# Sequence edits to an antibody Fv against a pyruvate kinase alpha/beta domain-containing protein

The target is a pyruvate kinase alpha/beta domain-containing protein from Gammaproteobacteria.

Target sequence: AANHLEGVKAIICLTESGDTPRLMSRIRSHLPIYAFSRHPRTQSRVALFRGVNPIPFDSERIPESELNARAVKELVQRHLVAEGDLVLITKGAGNAQGGTDTLRIVRVGDVVH

Starting design, heavy chain (HC) and light chain (LC), each numbered sequentially from its first residue: VH: EVQLLESGGGLVQPGGSLRLSCAASGFTVSSYLMTWVRQAPGKGLEWVSSIFGPLGLIYYADSVKGRFTISRDNSKNTLYLQMNSLRAEDTAVYYCAKNIFLSTGGILIDLWGRGTLVTVSS VL: DIQMTQSPSSLSASVGDRVTITCRASQSISSFLNWYQQKPGKAPKLLIYAASKLESGVPSRFSGSGSGTDFTLTISSLQPEDFATYYCQQSVDLPLTFGQGTKLEIK

Co-folded model of the target and the binder:
């Protein structure tokens, strides 16, 4: 399928179970997917998905309002994205009722909320 | 020709169910973020649900989560919204929409269908 | 969720008037802000994206400005076909959120 994420350089998946990065890996965008998870089992599992790169991430110790900023900062520190790059961040609640599903566009170097 | 055509609206009693369809032509639905937006009579626009990618990464508004199910049939290039446990506040025109991601415009709706009216009334 | 607040909710104006509609986001959305026009019985139509960029085919009397949290749609000389409801929409995330709308009526 055509890459309709034009201008996007990377995809960040904030995940507990690995389901979001699995589903995202099938978009065939050829964009690198960085799966941020606090669970070593999930980190190992998602490494098996095409184009998915696990990133250990202690999300329980990070305020919800800072999760996106800290994830982007991690990619910058690893030299995986650069200032001005557009990054897609997604988080699914999985099967939990009441959780909020989110998808957000972030430009590296802008204030990230 | 690029277009979206909704169908399946109608009158239904509270607690009832209805399935909306959105036939797409001129592009492949599985390649885009596809969205349902609704508008209650005389009211504003409210995002309902989106589906993205070949395997269908799904997002729901809190107001419909657990009651509505977005889906699609890629072989028919058609998007669906299954609406269960309908309430009076679900009364609205339901629009099918196509999103694109622009580096300058973000998550942009670049195509709207004509809408289909759902009325939930006893 | 990013809340979008439009002002005013309605206004009356005459052909030829300059009209200004404002939109405020509950947090910074940079320039990820779209404006739509909707006439009765019709789907919304994109007017402006990226806060200030005119969609193809939109008359130059429409303009948008703003960045961060405060945005403005201006119609420099109102025409009869401009009487409609206008919506802003943040385009930075899902849930997509819209302003409540501004109904522009002929005086």
């Amino acid at each position: 399928a055509a890459n309709h994420l034009e201008g996007v350089k990377a995809i960040i998946c904030l995940t507990e179970s690995g389901d979001t990065p699995r589903l995202m890996s099938r978009i065939r965008s050829h964009l690198p997917i960085y799966a941020f998870s606090r669970h070593p089992r999930t980190q190992s599992r998602v490494a098996l998905f095409r184009g998915v790169n696990p990133i250990p991430f202690d999300s329980e110790r990070i305020p919800e309002s800072e999760l996106n900023a800290r994830a982007v900062k991690e990619l910058v520190q690893r030299h995986l994205v650069a200032e001005g790059d557009l990054v897609l961040i997604t988080k699914g609640a999985g099967n939990a009722q009441g959780g909020t599903d989110t998808l957000r566009i972030v430009r590296v170097g802008d204030v990230v909320h | 020709e690029v277009q979206l055509l909704e169908s399946g609206g109608g009158l239904v009693q509270p607690g009832g169910s209805l399935r909306l369809s959105c036939a797409a032509s001129g592009f492949t639905v599985s390649s885009y973020l596809m969205t349902w937006v609704r508008q209650a009579p005389g009211k504003g626009l409210e995002w309902v649900s989106s589906i993205f990618g070949p395997l269908g990464l799904i997002y729901y508004a809190d107001s419909v989560k657990g009651r509505f199910t977005i889906s699609r049939d890629n072989s028919k290039n058609t998007l669906y919204l299954q609406m269960n446990s309908l309430r009076a506040e679900d009364t609205a025109v339901y629009y099918c929409a196509k999103n694109i991601f622009l580096s300058t415009g973000g998550i942009l709706i670049d195509l709207w269908g004509r809408g289909t009216l759902v009325t939930v009334s006893s | 969720d990013i809340q979008m607040t439009q002002s005013p909710s309605s206004l009356s104006a005459s052909v030829g008037d300059r009209v200004t509609i404002t939109c405020r986001a509950s947090q910074s959305i940079s320039s990820f802000l779209n404006w739509y026009q909707q006439k009765p019985g019709k789907a919304p139509k994109l007017l402006i994206y990226a806060a200030s960029k005119l969609e193809s085919g939109v008359p130059s009397r429409f303009s948008g400005s703003g960045s961060g949290t405060d945005f403005t749609l201006t119609i420099s000389s109102l025409q009869p076909e401009d009487f409609a409801t206008y919506y802003c929409q943040q385009s930075v995330d899902l849930p997509l959120t819209f302003g409540q709308g501004t109904k522009l009526e002929i005086k």

Structures and outcomes alike are computed by a structure prediction model; no assay has measured any of them.

## HC Y32W + L57E + F101W

The starting design is the first running best. In it, HC Tyr32 (CDR-H1) sits against target His4, and HC Leu57 (CDR-H2) lies against target Thr20 and Leu23. HC Phe101 (CDR-H3) is buried among target Leu5, Leu88, Leu103 and Ile105. The edits widen two aromatic side chains and replace Leu57 with an acid.

The predicted affinity of the Y32W + L57E + F101W variant, set against the running best, comes out far behind, and the running best stands. The model gives no reliable placement of this design on the target, so its new contacts cannot be read. One likely contributor is Glu57, which would bring a negative charge to nonpolar Leu23, but the three edits are not separated.

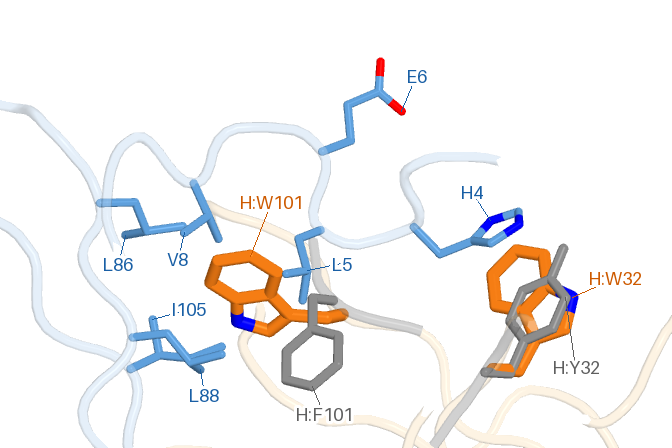
HC F101W and Y32W laid onto the earlier design's pose, near target His4, Leu5, Leu88 and Ile105, with old side chains gray, new ones orange and target residues blue. Dashes in these pictures mark polar contacts in a single prediction; some don't hold up in repeat predictions, and the text doesn't count them.

## HC T104D + LC V92I + D93E

HC Thr104 (CDR-H3) has no lasting contact with the target. In CDR-L3, LC Val92 shares a backbone-to-backbone hydrogen bond with target Ile105, and LC Asp93 forms a salt bridge with target Arg104. The light-chain edits each lengthen a side chain while keeping its character; T104D introduces a negative charge.

Modelled entry for the T104D + V92I + D93E variant. Verdict: a far better binder, which becomes the running best. LC Ile92 keeps the backbone bond and now also rests its side chain against Ile105, as its extra carbon would allow. LC Glu93 retains the salt bridge, and HC Asp104 still makes no lasting contact. Elsewhere, HC Leu57 reaches target Met24, HC Asp62 hydrogen-bonds to target Thr100, and LC Pro95 meets Thr100, while HC Ile107 loses its packing against Ile105. The gain belongs to the set.

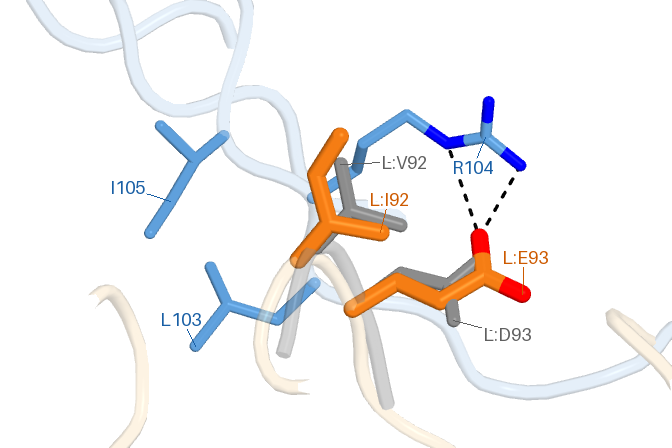
LC V92I and D93E beside target Leu103, Arg104 and Ile105.

## HC I107M + LC L94F

HC Ile107 (CDR-H3) now makes only light contact with target Leu103 and Ile105. LC Leu94 (CDR-L3) pairs backbone to backbone with Leu103 and covers it with its side chain. Both edits put a larger nonpolar group against the same strand.

Binding of this binder to the target, given I107M + L94F, is predicted to rise, and the design becomes the running best. HC Met107 settles firmly against Leu103 and Ile105, and LC Phe94 keeps both of its predecessor's contacts. CDR-H2 also adjusts: HC Phe52 exchanges target Ile27 for Leu103, HC Pro54 exchanges target Arg26 and Ile27 for Leu5, and HC Leu55 reaches target Ile11. Greater nonpolar coverage of the strand plausibly helps, though the two edits share the result.

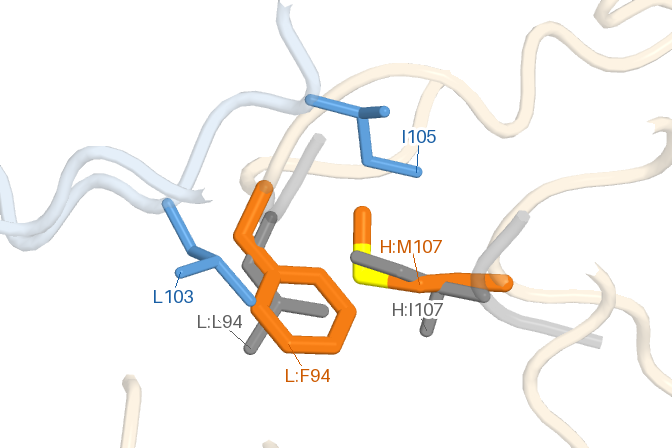
LC L94F and HC I107M beside target Leu103 and Ile105.

## HC G106L + LC I92V

HC Gly106 (CDR-H3) lies close to target Ile105 but makes only slight contact. LC Ile92 holds Ile105 through both its backbone and its side chain. One edit adds a bulky side chain where there was none; the other restores the starting residue.

The affinity of the G106L + I92V variant, set against the running best, is predicted to come out far behind, so the running best stands. No dependable pose emerges, and the contacts therefore cannot explain the result. Leucine is much larger than glycine and may not fit at position 106, but this design does not test that edit alone.

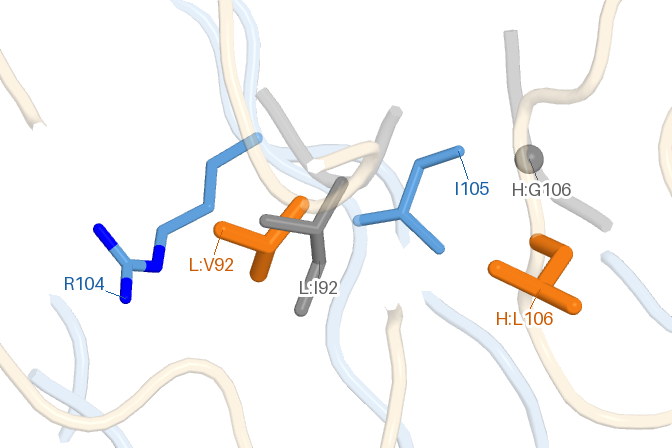
LC I92V and HC G106L beside target Arg104 and Ile105.

## HC S31Q + G56V + M107V

The backbone of HC Ser31 (CDR-H1) hydrogen-bonds to target His4. HC Gly56 (CDR-H2) grazes target Leu23 and Ile27, and HC Met107 covers Leu103 and Ile105.

Computed entry for the S31Q + G56V + M107V variant. Verdict: a far weaker binder, and the running best is kept. HC Gln31 loses the bond to His4 and only skims target Ala1. HC Val56 gains packing against Ile27, yet HC Pro54 loses Leu5 and HC Leu57 loses both Thr20 and Leu23. HC Val107 retains only a light touch on Ile105, which fits valine being shorter than methionine.

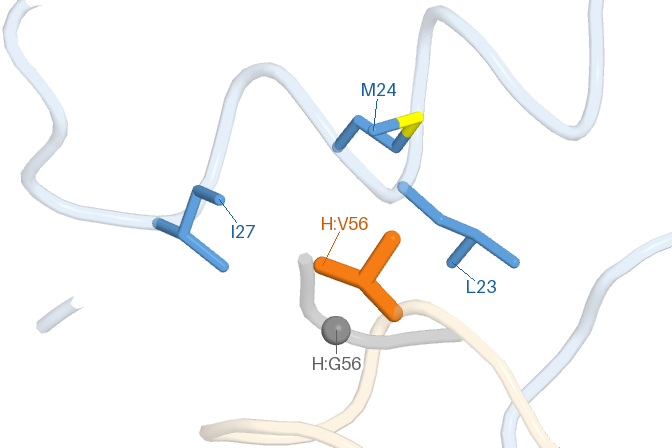
HC G56V beside target Leu23, Met24 and Ile27.

## HC P54I + L55K + G56L

These three neighbors form the tip of CDR-H2. HC Pro54 rests on target Leu5; HC Leu55 is surrounded by target Leu5, Ile11, Leu88 and Leu103; HC Gly56 skims Leu23 and Ile27.

Binding of this binder to the target, given P54I + L55K + G56L, is predicted to drop sharply, and the running best stands. HC Ile54 and Lys55 have no lasting target contact, and Leu56 only brushes Leu23. HC Phe52 exchanges Leu103 for Ile27, and HC Leu57 loses Thr20 and Leu23. A charged lysine is a poor match for the nonpolar cluster that held Leu55, a likely part of the loss.

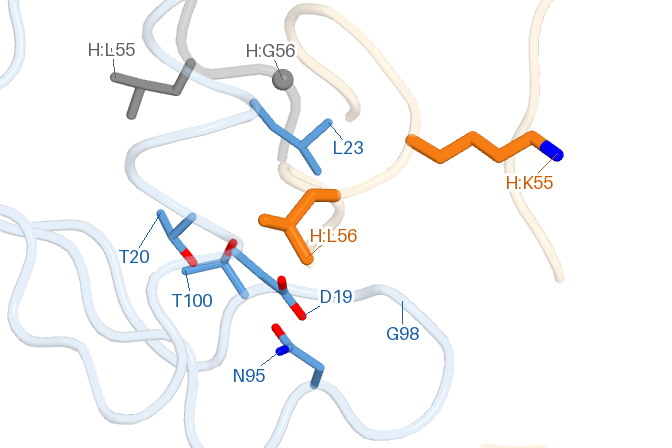
HC L55K and G56L, with the old binder laid onto the new pose, near target Thr20, Leu23, Asn95 and Thr100.

## HC S31T + LC I92V + E93K

HC Ser31 supplies the backbone hydrogen bond to target His4. LC Ile92 holds target Ile105, and LC Glu93 has its salt bridge with target Arg104. E93K reverses the charge at that last position.

The modelled affinity of the S31T + I92V + E93K variant, set against the running best, comes out behind, and the running best is kept. The whole pose shifts. HC Thr31 lightly meets target Asn3 and Leu5, LC Val92 only grazes target Thr102, and LC Lys93 lies against Thr102. HC Leu57 loses Thr20, Leu23 and Ala93, despite new contacts from HC Phe52 to Leu88, HC Leu55 to Met24 and HC Ile100 to Asn3. Lysine and arginine are both positive, so repulsion from Arg104 probably contributes.

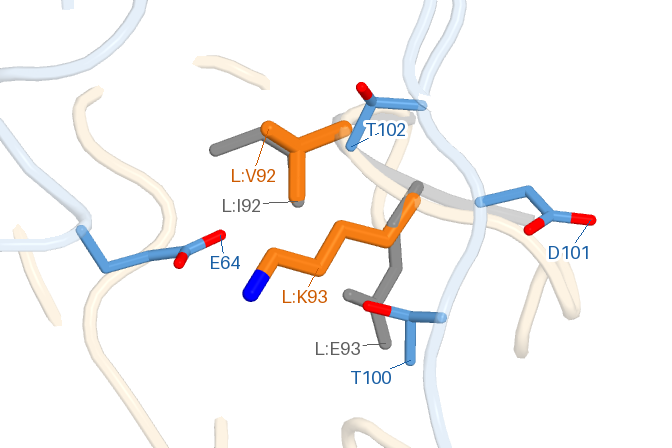
LC E93K and I92V, with the old binder laid onto the new pose, near target Thr100, Asp101 and Thr102.

## HC S31K + G53D

HC Ser31 bonds to target His4 through its backbone, and HC Gly53 (CDR-H2) lightly touches target Ile27. Both edits introduce charge, one positive and one negative.

Predicted entry for the S31K + G53D variant. Verdict: a far weaker binder, leaving the running best in place. HC Lys31 preserves the backbone bond, and HC Asp53 still only brushes Ile27. The losses fall elsewhere in CDR-H2: HC Phe52 leaves Leu103, HC Pro54 leaves Leu5 and HC Leu57 leaves Thr20, while HC Leu55 gains Met24. An acid near nonpolar Ile27 may disfavor the original loop placement.

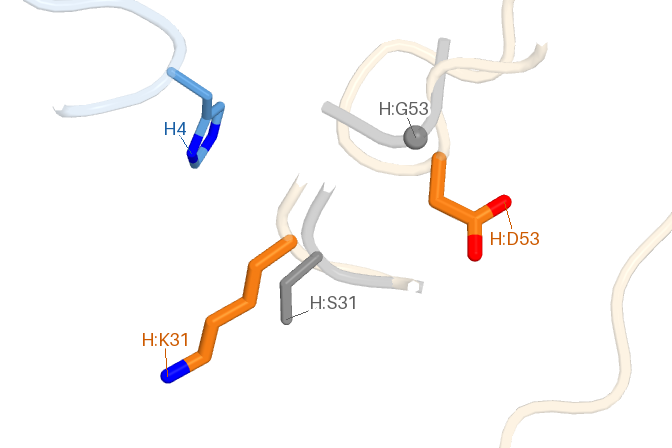
HC S31K and G53D, with target His4 drawn.

## HC P54L + LC F94L + P95I

HC Pro54 rests on target Leu5. LC Phe94 pairs with target Leu103 through its backbone and covers it with its ring, and LC Pro95 lies against target Thr100. The edits remove two prolines and one aromatic ring, leaving nonpolar side chains at all three positions.

Binding of this binder to the target, given P54L + F94L + P95I, is predicted to fall sharply, and the running best stands. The modelled complex is too uncertain to yield new contacts, so they offer no explanation. Leu94 alone is an unlikely cause of so large a drop, since an earlier running best carries it.

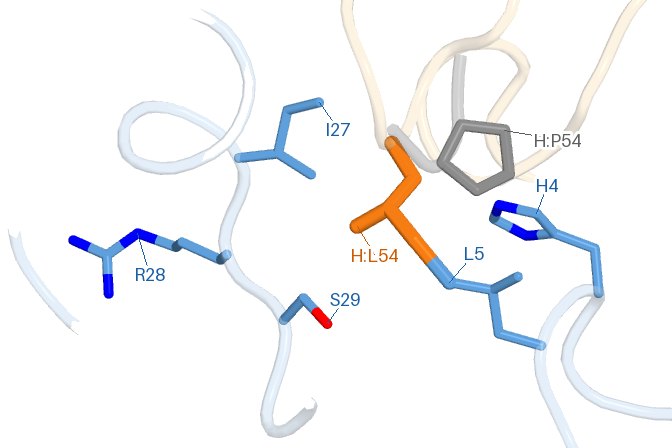
HC P54L near target His4, Leu5, Ile27 and Arg28.

## HC G56I + LC F94V

HC Gly56 skims target Leu23 and Ile27, while LC Phe94 covers target Leu103 and shares a backbone bond with it. One edit adds bulk in CDR-H2; the other removes it in CDR-L3.

The affinity of the G56I + F94V variant, set against the running best, is predicted to come out behind, so the running best is kept. LC Val94 retains both kinds of contact with Leu103, LC Glu93 adds Thr102, and HC Ile56 packs against Ile27. But HC Phe52 loses Leu103, HC Pro54 loses Leu5 and HC Leu57 loses Thr20. Bulk at position 56 may displace its neighbors, although F94V could also contribute.

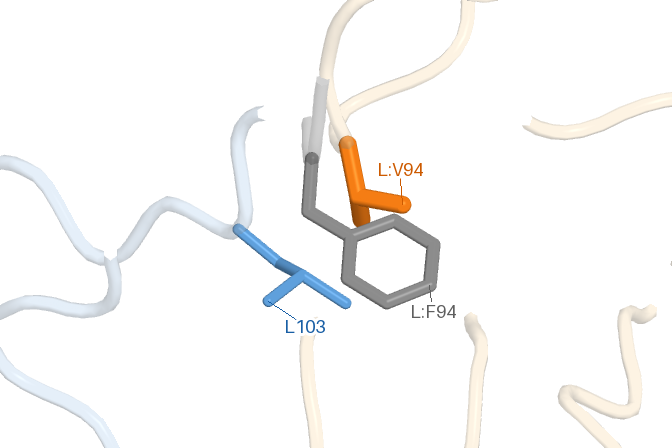
LC F94V beside target Leu103.

## HC S31K + L33I + LC F32L

HC Ser31 again starts with its backbone bond to target His4. HC Leu33 (CDR-H1) has no lasting target contact, and LC Phe32 (CDR-L1) lies against target Ile105.

Modelled entry for the S31K + L33I + F32L variant. Verdict: an improved binder, which becomes the running best. HC Lys31 gives up the backbone bond but packs against His4, HC Ile33 remains without lasting contact, and LC Leu32 touches Ile105 only lightly. These local changes do not clearly explain the gain, and the three edits remain unseparated.

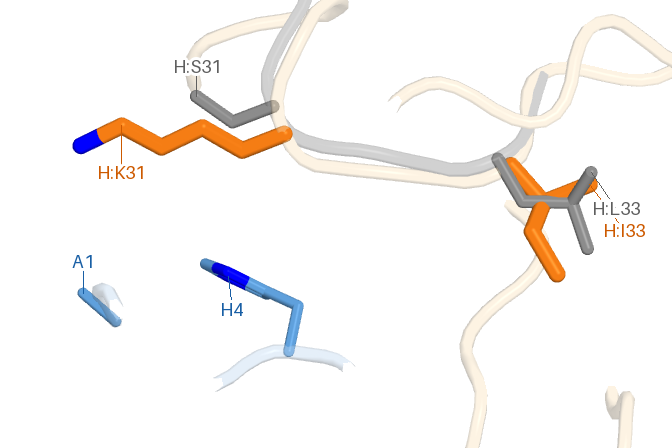
HC S31K and L33I near target Ala1 and His4.

## HC Y32L + L57G + LC I92V

HC Tyr32 lies against target His4. HC Leu57 now fills a site formed by target Thr20, Leu23, Met24 and Ala93. LC Ile92 packs on target Arg104 and keeps its backbone bond to Ile105.

Binding of this binder to the target, given Y32L + L57G + I92V, is predicted to drop sharply, and the running best stands. HC Leu32 only skims His4, and HC Gly57 keeps just faint contact with Met24 and Ala93. LC Val92 keeps the backbone bond but loses Arg104. HC Tyr59 adds packing on target Thr90, while HC Met107 loses Ile105. Glycine has no side chain to fill the site Leu57 occupied, a probable part of the loss.

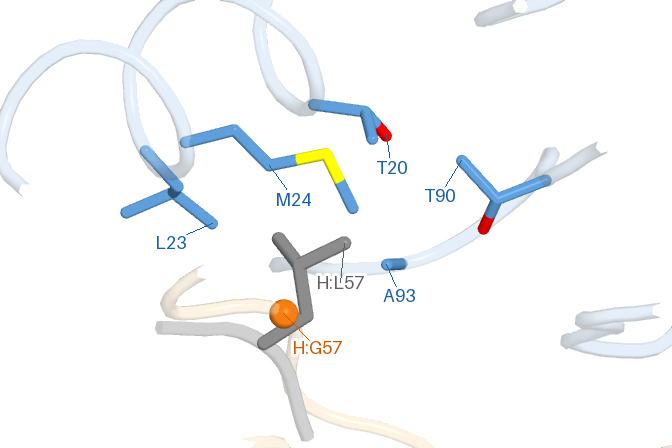
HC L57G near target Thr20, Leu23, Met24 and Ala93.

## HC L57T + Y59H + F101W

HC Leu57 fills the same nonpolar site. HC Tyr59 (CDR-H2) hydrogen-bonds to target Thr90 and packs against Ala93, Asp101, Thr102 and Leu103. HC Phe101 is enclosed by target Leu5, Val8, Leu86, Leu88 and Ile105.

The predicted affinity of the L57T + Y59H + F101W variant, set against the running best, comes out far behind, and the running best is kept. No trustworthy pose is available to show what replaces the old contacts. Threonine is smaller and more polar than leucine, a plausible handicap at position 57, but all three edits alter major contact residues.

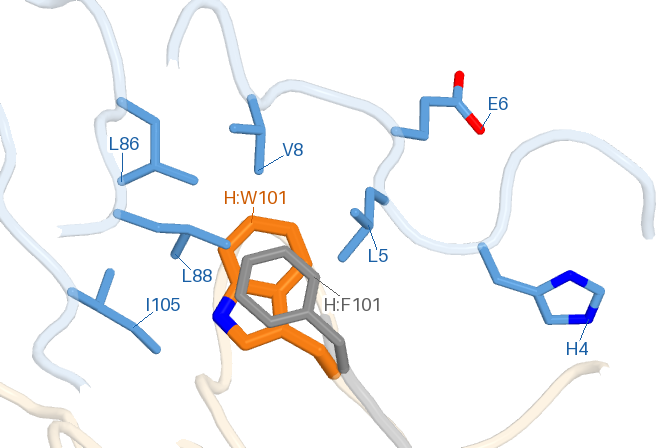
HC F101W laid onto the earlier design's pose, near target Leu5, Val8, Leu86 and Leu88.

## HC F101Y + LC S28G + I92L

HC Phe101 occupies its nonpolar pocket. LC Ser28 (CDR-L1) bonds to target Arg104 through its backbone, and LC Ile92 packs on Arg104 while pairing with Ile105.

Computed entry for the F101Y + S28G + I92L variant. Verdict: a weaker binder, and the running best stands. The pose shifts. HC Tyr101 gains a backbone-to-backbone bond and packing with target Asn3 but keeps only Leu86 and Ile105 from the old pocket. LC Gly28 has no lasting contact, and LC Leu92 loses the bond to Ile105. HC Lys31 leaves His4, and HC Leu55 leaves Leu5 and Ile11; new contacts include HC Ile33 with Leu5, HC Leu57 with Ile27 and LC Ser30 with His113. Tyrosine's polar hydroxyl may suit the nonpolar pocket poorly.

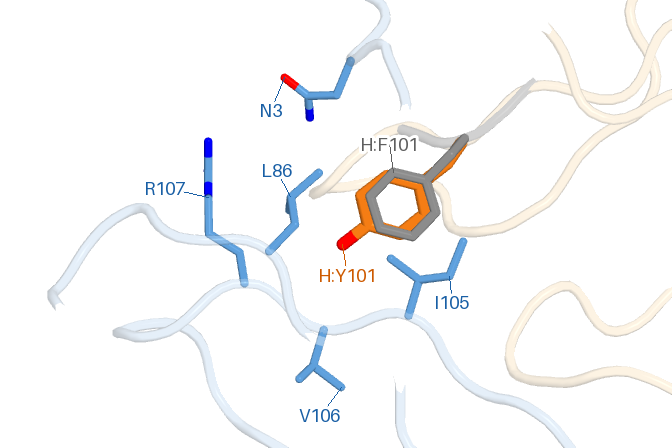
HC F101Y, with the old binder laid onto the new pose, near target Asn3, Leu86 and Ile105.

## Overall best design

The S31K + L33I + F32L design, built on the two earlier improvements, is the overall best and is predicted to bind far better than the starting design.

Final sequence: VH: EVQLLESGGGLVQPGGSLRLSCAASGFTVSKYIMTWVRQAPGKGLEWVSSIFGPLGLIYYADSVKGRFTISRDNSKNTLYLQMNSLRAEDTAVYYCAKNIFLSDGGMLIDLWGRGTLVTVSS VL: DIQMTQSPSSLSASVGDRVTITCRASQSISSLLNWYQQKPGKAPKLLIYAASKLESGVPSRFSGSGSGTDFTLTISSLQPEDFATYYCQQSIEFPLTFGQGTKLEIK

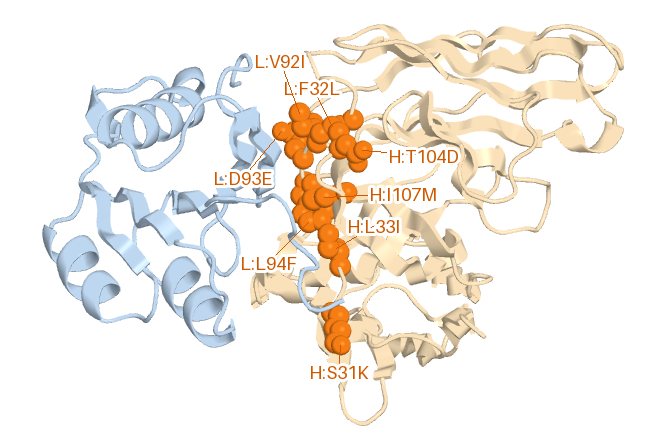
The whole final complex, with the target pale blue, the binder pale orange and side chains that differ from the start shown as orange spheres.

## What this target wants from a binder

The predictions favor a nonpolar heavy-chain surface joined to a light-chain edge that pairs with the target strand around Leu103, Arg104 and Ile105. HC Phe101 fills the central pocket; designs with Trp or Tyr there all fall behind, though always with other edits. HC Leu57 is best kept as a mid-sized nonpolar residue, since Glu, Gly and Thr appear only in losing sets. HC Leu55 also sits among nonpolar target residues, and its one replacement, Lys, is in a losing set.

Small size appears to matter at HC Gly56: Val, Leu and Ile each accompany a loss, usually with weakened contacts from neighboring residues. HC Pro54 is also best retained. HC Met107 belongs to an improving pair, while Val there belongs to a losing set. HC Lys31 occurs in both a losing and an improving design, so its own value is unsettled.

On the light chain, the predictions favor Ile92, an acid at 93 to meet target Arg104, and Phe94 over Leu103. Val or Leu at 92, Lys at 93, and Leu or Val at 94 occur in losing sets, although Val92, Asp93 and Leu94 all belong to the starting design. The clearest cautions are against charge facing the nonpolar heavy-chain site, added bulk at Gly56, and a positive charge facing Arg104. Because every design combines edits, these remain preferences to test one at a time.